Researcher: The target is Haemolysin activator HlyB C-terminal domain-containing protein, from Gammaproteobacteria: MVHRDALSKTSLSVGLAHLRTNNYIDGSRLDVSSHRLSELQWGINHGRRVGSAFVNVDLGMQSGIGLLDAQAEDERDRFGNRQANARYRKYTATVSYLQPFTLWGESFSFTSLATGQRSEDMLFSPQRMSLGGSSSVRGFKDQQLNGDSGGYWRNDLRWSRPVLVDWLRPAFGEYGVSLGYDQGVIRNDRYNGTTHGRVSSNSVELFARGKHVSTSVTFAHSLERPAVMSEREAPIYFRMDFYL

The starting nanobody is: EVQLVESGGGLVQPGGSLTLSCAASGFTIGDFSTAWYRQAPGKKRELVAGISRYGRTKYMDSVKGRFTISRDNAKNSVYLQMNSLRAEDTAVYYCATALVVPDDGVFNEKYMALWGQGTLVTVSS

Modelled complex:
């Protein structure tokens, strides 16, 4: 379902997904870590212009159900301990913001994304939130913080300029710098003890982009970390892509 | 003003070809990941193809080999070349751009912040 006007668009969605994960050791299926899940999905998405900026809000709910060959599991094991089960409920929310602007005659853009999920249930790994990596908190590559509830907030300030040298333009059409700041938090009070933690990072990306080649390098650095993430990290992400 | 405008939709016979265009204004499309989604009546919106800010592409299985997504940074536009069209490809096609860069090859709808108005593609005899 879609509602639209001159400054905004609203969408409603309903879906059903069947998710199957099989893990193997020495060619045999490892049943303990293998999952079959059926998930009823609801969503609402709203995007709108605010002046020269654009804002999007996405809200969702995901319910594990016992249909379509989904595995059946109890909320508690035979000893009364909480365990992950195929009947779960998870709520998600994502807010995105884009603000282009000009300063000192140069083109900039600011983007911000905050996303989170909340669940009262113990979730299987595919449904849990994981913090760490280029998609969430960039300063942590080898260490991750996982949980049933949590979120992250990514911020990027980007500057770009066209290449003015004619013979370089086909290969390096534009170049620039992006400064990043990320935060993340995990609240995991329903899974084998009370675990929570906060992570943050900053980063600098140098990039160049042309018609047929794109390159970038990102230097990230861990800032805040909980005690379980004992090591500071300063990951480097490098990428070169060739296309059309 | 920040917007995406799709064009190129229309009526085409099965086996025909069509090129969809997505033109960005108010921002540089190459700074972000862009994807084409489609929605047939009574069905959920589904990812058709995506192109990351680094140029990596992803396609849904049913269109792989038939559709090609590309980006022209000089024209600030993304294209979807659709070949060998089938009746099941009939839908409204939407262009969408993520405001934050996810991992390459992940085009989750929840990260798609800016959406175009849509362009109708009808594949019919």
């Amino acid at each position: 379902m879609v509602h639209r006007d001159a400054l905004s668009k609203t969408s409603l969605s309903v879906g059903l997904a069947h998710l199957r994960t099989n893990n193997y050791i020495d060619g045999s299926r490892l049943d303990v870590s293998s999952h079959r899940l059926s998930e009823l999905q609801w969503g609402i998405n709203h995007g709108r212009r605010v002046g020269s900026a654009f804002v999007n809000v996405d809200l969702g709910m995901q319910s594990g159900i016992g249909l379509l060959d989904a595995q059946a599991e109890d909320e508690r094991d035979r000893f009364g301990n909480r365990q992950a089960n195929a009947r779960y409920r998870k709520y998600t929310a994502t807010v995105s913001y884009l603000q282009p602007f000009t300063l000192w005659g140069e083109s900039f853009s600011f983007t911000s994304l905050a996303t989170g999920q909340r669940s009262e249930d113990m979730l299987f790994s595919p449904q849990r939130m994981s913090l760490g990596g280029s998609s969430s908190v960039r300063g942590f590559k080898d260490q991750q913080l996982n949980g049933d509830s949590g979120g992250y907030w990514r911020n990027d300030l980007r500057w770009s300029r066209p290449v003015l040298v004619d013979w370089l333009r086909p290969a390096f059409g534009e170049y620039g710098v992006s400064l990043g700041y990320d935060q993340g938090v995990i609240r995991n009070d329903r899974y084998n003890g009370t675990t929570h933690g906060r992570v943050s990072s900053n980063s600098v990306e140098l990039f160049a982009r042309g018609k047929h080649v794109s390159t970038s390098v990102t230097f990230a650095h861990s800032l805040e970390r909980p005690a379980v993430m004992s090591e500071r990290e300063a990951p480097i992400y490098f990428r070169m892509d060739f296309y059309l | 003003e920040v917007q995406l405008v799709e064009s190129g939709g229309g009526l085409v016979q099965p086996g025909g070809s069509l090129t969809l265009s997505c033109a960005a204004s108010g921002f540089t499309i190459g700074d972000f990941s862009t994807a084409w989604y489609r929605q047939a009546p009574g069905k959920k919106r589904e990812l058709v193809a995506g192109i990351s800010r680094y140029g990596r592409t992803k396609y849904m299985d049913s269109v792989k080999g038939r559709f090609t997504i590309s980006r022209d940074n000089a024209k600030n536009s993304v294209y979807l070349q659709m070949n060998s069209l089938r009746a099941e490809d009939t839908a409204v096609y939407y262009c969408a751009t993520a405001l934050v860069v996810p991992d390459d090859g992940v085009f989750n709808e929840k990260y798609m912040a800016l959406w175009g108005q849509g362009t109708l593609v009808t594949v019919s005899s």

Modeller: All structures and binding outcomes here are computed, with no affinity measurements behind them.

Researcher: Numbering each chain sequentially, the binder's Y111 in CDR3 rests against target L113 and hydrogen-bonds to target Y152. What does Y111→L do to the strength of the complex?

Modeller: It is predicted to strengthen it, and this becomes the running best. Leucine gives up the hydrogen bond but contacts target L113 and T115, suggesting that a compact hydrophobic side chain fits this patch better. In the binder's framework, K44 gains a hydrogen bond to target Q41, while V2 loses one to target R49.

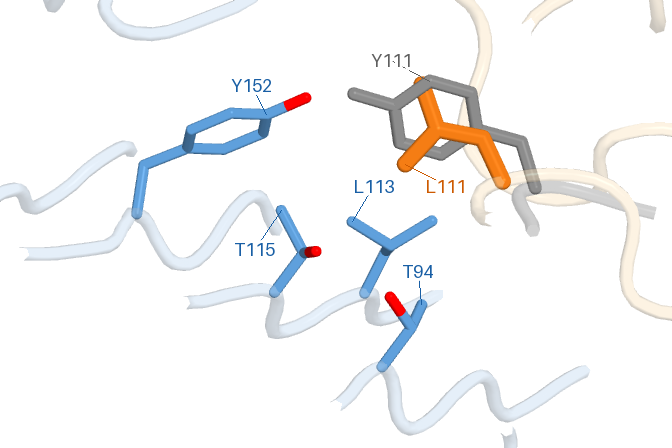
Y111→L beside target T94, L113, T115 and Y152, with the old side chain gray, the new one orange and target residues blue. Here and below, any dashes link polar atoms that lie close in one sampled model; the text follows the consensus of the predictions, so the two can differ.

Researcher: V100 in CDR3 touches target L113 and R154. Characterise the binding outcome of V100→T.

Modeller: Predicted binding is essentially unchanged, so valine stays. Threonine keeps the contact with target L113 but not R154. Its similar size and branching probably make it an adequate replacement.

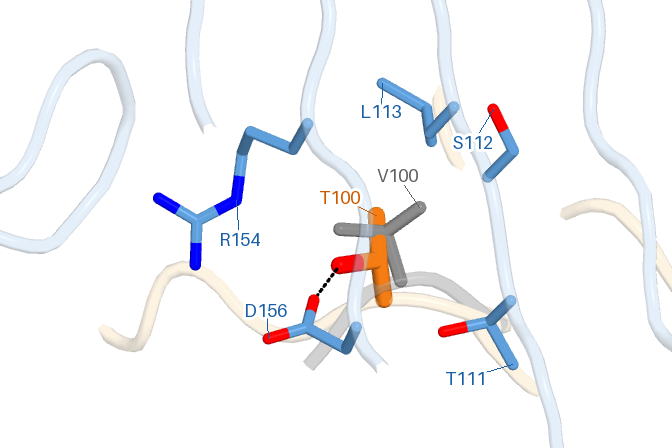
V100→T among target T111, S112, L113, R154 and D156.

Researcher: P102 in CDR3 only grazes target S135 and R154. Could P102→S weaken the interaction?

Modeller: Unlikely; it is expected to strengthen it, and is carried forward. Serine hydrogen-bonds to target S135 and the backbone of S134. A small hydroxyl-bearing residue seems to suit this polar loop, to which proline cannot donate a hydrogen bond.

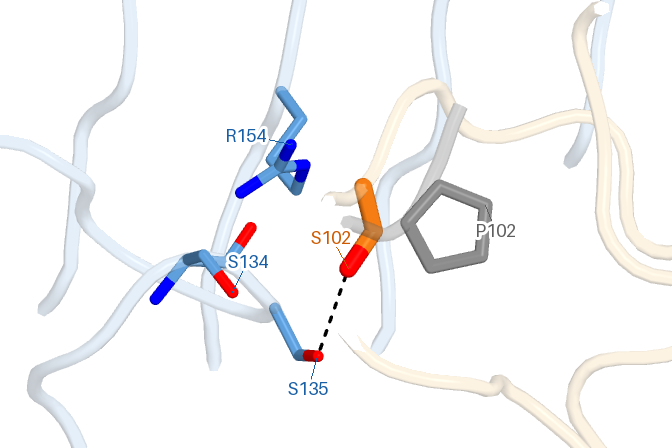
P102→S near target S134, S135 and R154.

Researcher: V101 in CDR3 makes a backbone hydrogen bond to target R154 and lies against target D156 and R158. Tell me plainly whether V101→D helps or harms binding.

Modeller: Neither, really, in the prediction, so the running best stands. Aspartate makes a backbone hydrogen bond to target S135 instead. Binder D31 trades its salt bridge with target R158 for a backbone hydrogen bond, and binder S102 and D104 lose bonds to the target loop. The contacts do not explain why this costs so little.

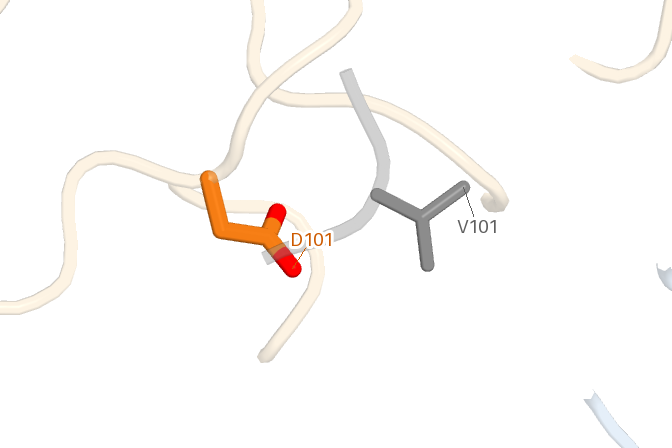
V101→D, with the old binder laid onto the new pose.

Researcher: V101 therefore keeps its contacts, while K110, also in CDR3, touches target Q62 and T92 and makes a backbone hydrogen bond to T94. Does the variant with V101→H and K110→R outperform the running best?

Modeller: Yes, it is predicted to, and both substitutions are kept. Histidine preserves valine's contacts. Arginine retains the bond to target T94 and forms a salt bridge with target D58, while binder M112 gains a backbone hydrogen bond to target N45. The charge pair is a plausible reason, but this trial cannot divide the credit.

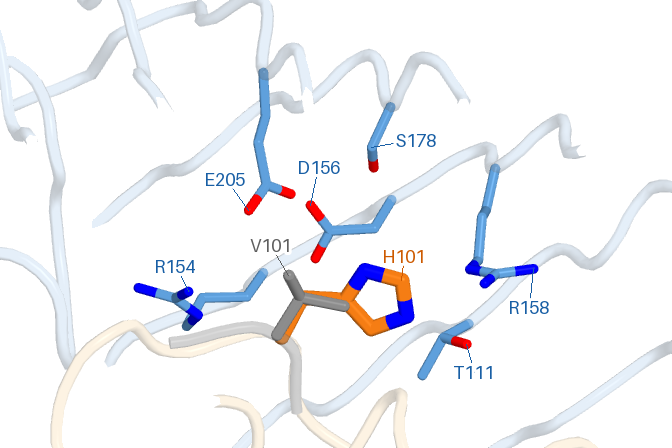
V101→H near target R154, D156 and R158.

Researcher: F27 in CDR1 leans on target L98, and L99 in CDR3 on target F54, S96 and L98. What do F27→P and L99→Q together do to the strength of the complex?

Modeller: They greatly weaken it in the prediction and are dropped. No reliable binding pose emerges. Stripping hydrophobic cover from around target L98 is a likely cause, and proline may distort CDR1, but neither substitution can be singled out.

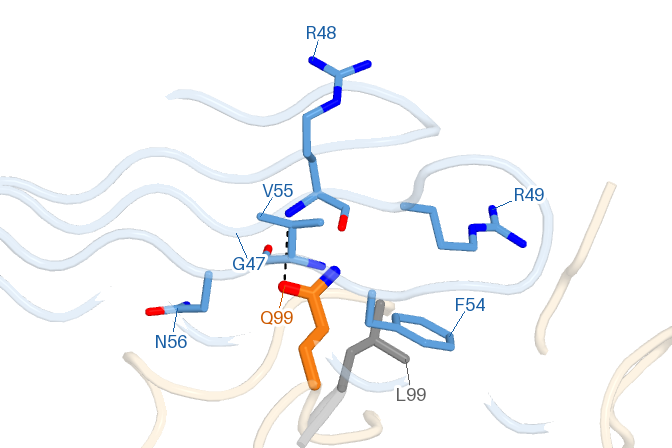
L99→Q near target R49, F54 and N56, with the old binder superimposed on the new pose.

Researcher: G55 in CDR2 just brushes target Y243, and R110 in CDR3 pairs with target D58 and bonds to T94. Characterise the binding outcome of G55→E with R110→L.

Modeller: Predicted binding is severely impaired, so neither is kept. The binder's placement is too uncertain to read contacts from. Leucine cannot form the salt bridge, and glutamate may fit poorly where glycine sits; either could be responsible.

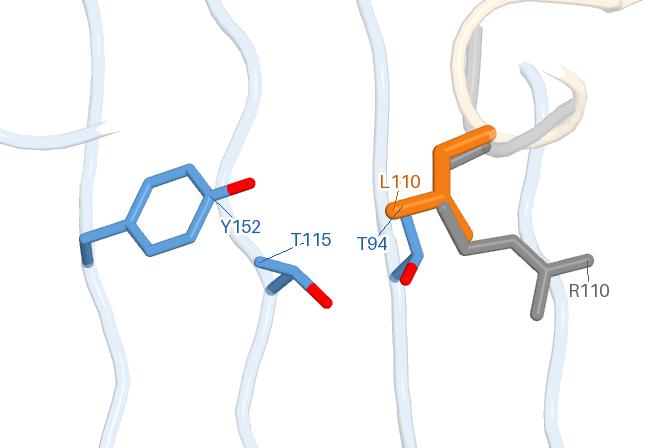
R110→L near target T94, T115 and Y152, with the old binder overlaid on the new pose.

Researcher: S102 in CDR3 hydrogen-bonds to target S135. Could S102→E weaken the interaction?

Modeller: Yes, it is predicted to, and serine stays. Glutamate makes only glancing contact with target S135, and is probably too long to reproduce serine's bond. Binder L99 and H101 also lose some packing, and new bonds from binder D103 to target S134 and R239 apparently do not compensate.

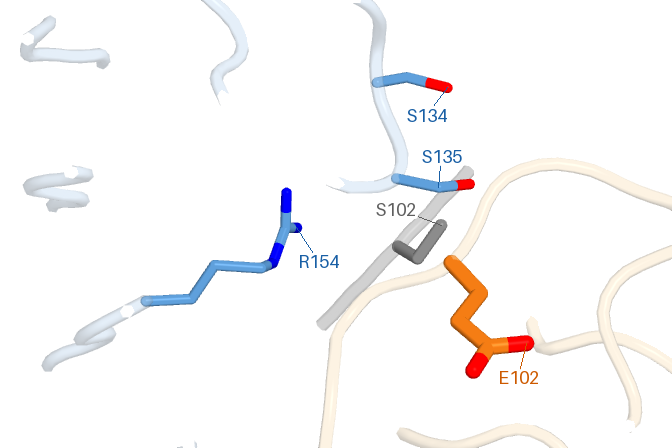
S102→E beside target S134, S135 and R154.

Researcher: F27 in CDR1 contacts target L98, and H101 in CDR3 meets target R154, D156 and R158. Tell me plainly whether F27→R with H101→Y helps or harms binding.

Modeller: It harms predicted binding badly, and both are discarded. There is no trustworthy pose. A charge beside target L98 may be unfavourable, or tyrosine may crowd its site. Both trials replacing binder F27 fare very poorly, though each includes another substitution.

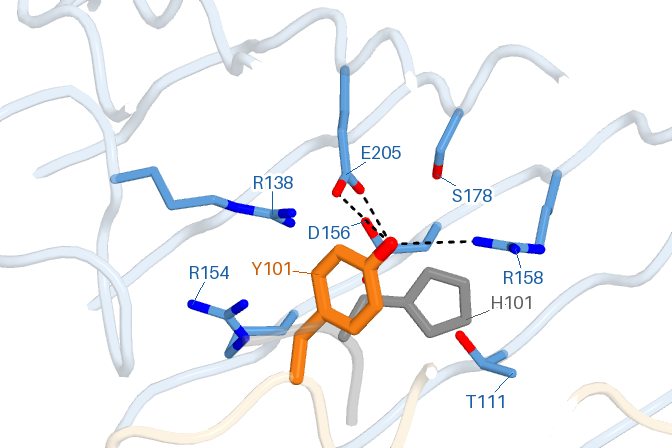
H101→Y among target R138, R154, D156 and R158.

Researcher: V100 in CDR3 still sits against target L113 and R154. Does the V100→F variant outperform the running best?

Modeller: No, it is predicted to underperform, so valine remains. Phenylalanine touches only target L113, and binder D104 and M112 lose hydrogen bonds, although binder D103 gains one. Threonine also loses target R154 without penalty, so the ring's bulk is the likelier problem.

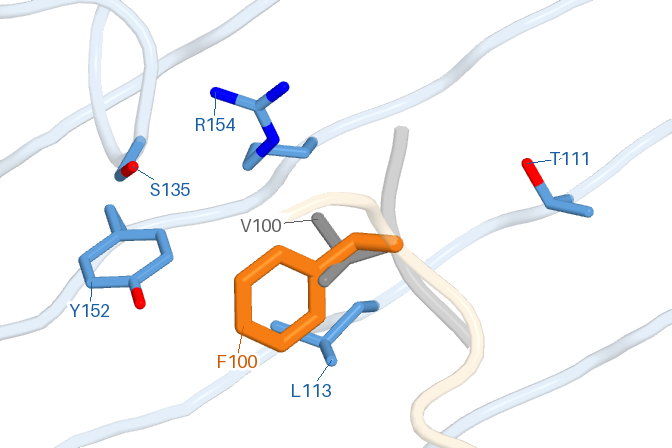
V100→F near target L113, Y152 and R154.

Researcher: A113 in CDR3 nestles against target N56 and makes a backbone hydrogen bond to it. What does A113→V do to the strength of the complex?

Modeller: It sharply weakens the modelled complex, and alanine stays. The variant cannot be placed with confidence. Backbone bonding brings the chains close here, probably leaving no room for a branched side chain.

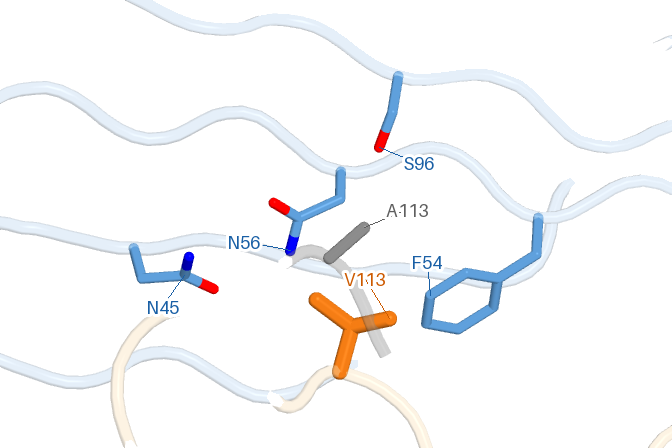
A113→V beside target N45, F54, N56 and S96.

Researcher: D103 in CDR3 touches target S134 and R239, makes a backbone hydrogen bond to the latter, and lies near the like-charged target E205. Characterise the binding outcome of D103→T.

Modeller: Computed binding is about the same, so aspartate stays. Threonine hydrogen-bonds to target S134 and still touches R239. Relief from repulsion may offset the lost backbone bond.

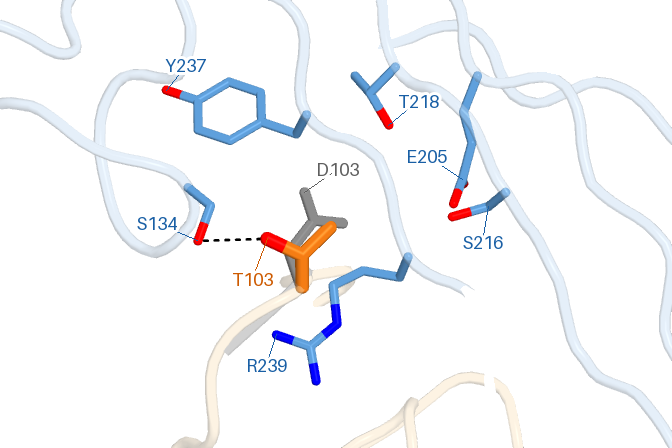
D103→T near target S134, E205 and R239.

Researcher: R110 in CDR3 has its salt bridge to target D58 and backbone bond to target T94. Could R110→V alone weaken the interaction?

Modeller: Yes, the predicted weakening is large, and arginine is retained. Valine keeps the backbone bond but loses target D58, and binder M112 loses its bond to target N45. Extra packing by binder H101 and L111 does not rescue it. This suggests a long, positive side chain matters here, although it does not isolate arginine's advantage over lysine.

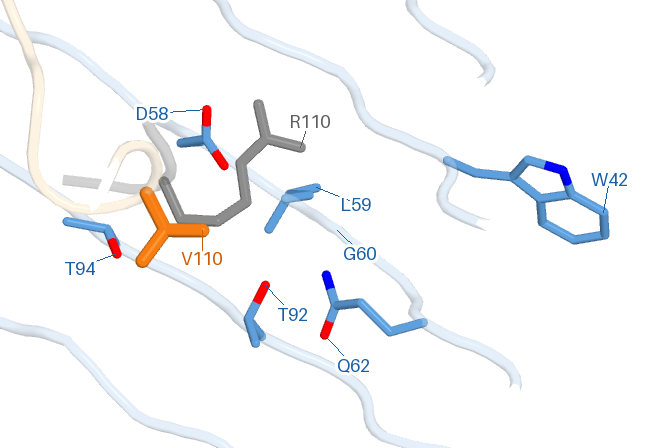
R110→V among target D58, Q62, T92 and T94.

Researcher: G30 in CDR1 makes a backbone hydrogen bond to target R209. Tell me plainly whether G30→Y helps or harms binding.

Modeller: Neither, as modelled, so glycine stays. Tyrosine keeps that bond, lies along target R209 and hydrogen-bonds to target E174. Binder D104 loses its salt bridge with target R239, perhaps cancelling the gain.

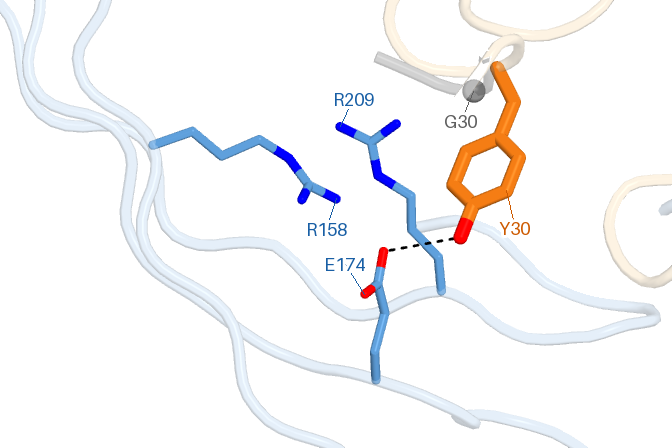
G30→Y beside target R158, E174 and R209.

Researcher: R56 in CDR2 sits near another positive charge, target R239. Does the R56→N variant outperform the running best?

Modeller: No, they are predicted to perform alike, and arginine remains. Asparagine replaces the repulsion with a hydrogen bond to target R239, but binder D104 loses its salt bridge to that residue, which may even things out.

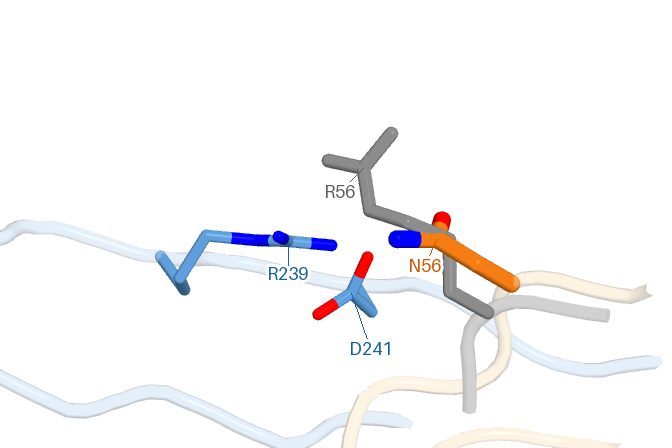
R56→N near target R239 and D241.

Researcher: L114 in CDR3 rests on target F54. What does L114→V do to the strength of the complex?

Modeller: Nothing notable is predicted, so leucine stays. Valine also reaches target F54, and binder K44 regains its hydrogen bond to target Q41. Either aliphatic side chain seems sufficient against the ring.

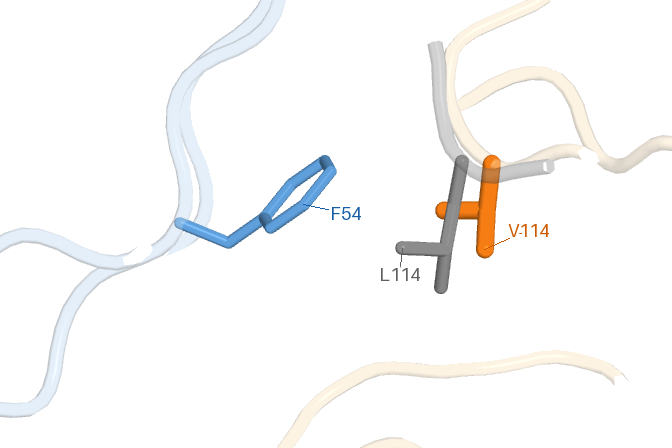
L114→V beside target F54.

Researcher: Which design ranks best overall?

Modeller: The one carrying V101→H, P102→S, K110→R and Y111→L. It is predicted to bind far better than the start, with a confidently modelled interface: EVQLVESGGGLVQPGGSLTLSCAASGFTIGDFSTAWYRQAPGKKRELVAGISRYGRTKYMDSVKGRFTISRDNAKNSVYLQMNSLRAEDTAVYYCATALVHSDDGVFNERLMALWGQGTLVTVSS

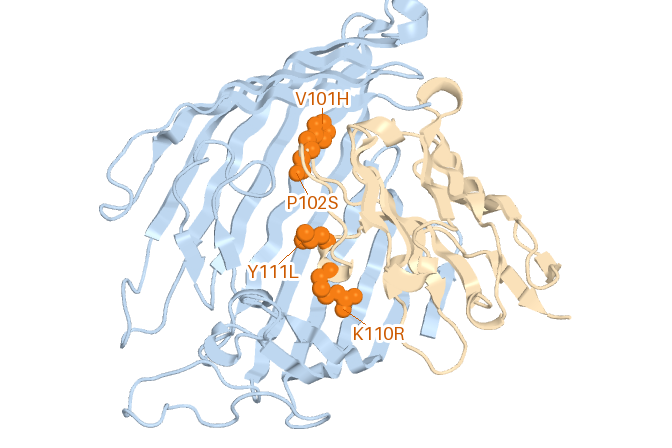
The whole final complex, with the target pale blue, the binder pale orange and side chains that differ from the start as orange spheres.

Researcher: What does this target want from a binder?

Modeller: The predictions favor a CDR3 fitted closely against the target's strands. On the binder, that means arginine at 110 facing target D58, leucine rather than tyrosine at 111, and a small alanine at 113 against target N56. They also favor a valine-sized residue at binder 100 and serine at 102 beside target S135. Hydrophobic binder F27 and L99 around target L98 appear important, though that evidence comes from paired substitutions, as does the case for binder H101. Binder D31, R53 and D104 add salt bridges to the target's charged residues.

Binder positions 30, 56, 103 and 114 tolerate the substitutions tried without a predicted gain. The predictions argue against extra bulk at binder 100 or 113, glutamate at 102, and an aliphatic residue in place of the positive charge at 110.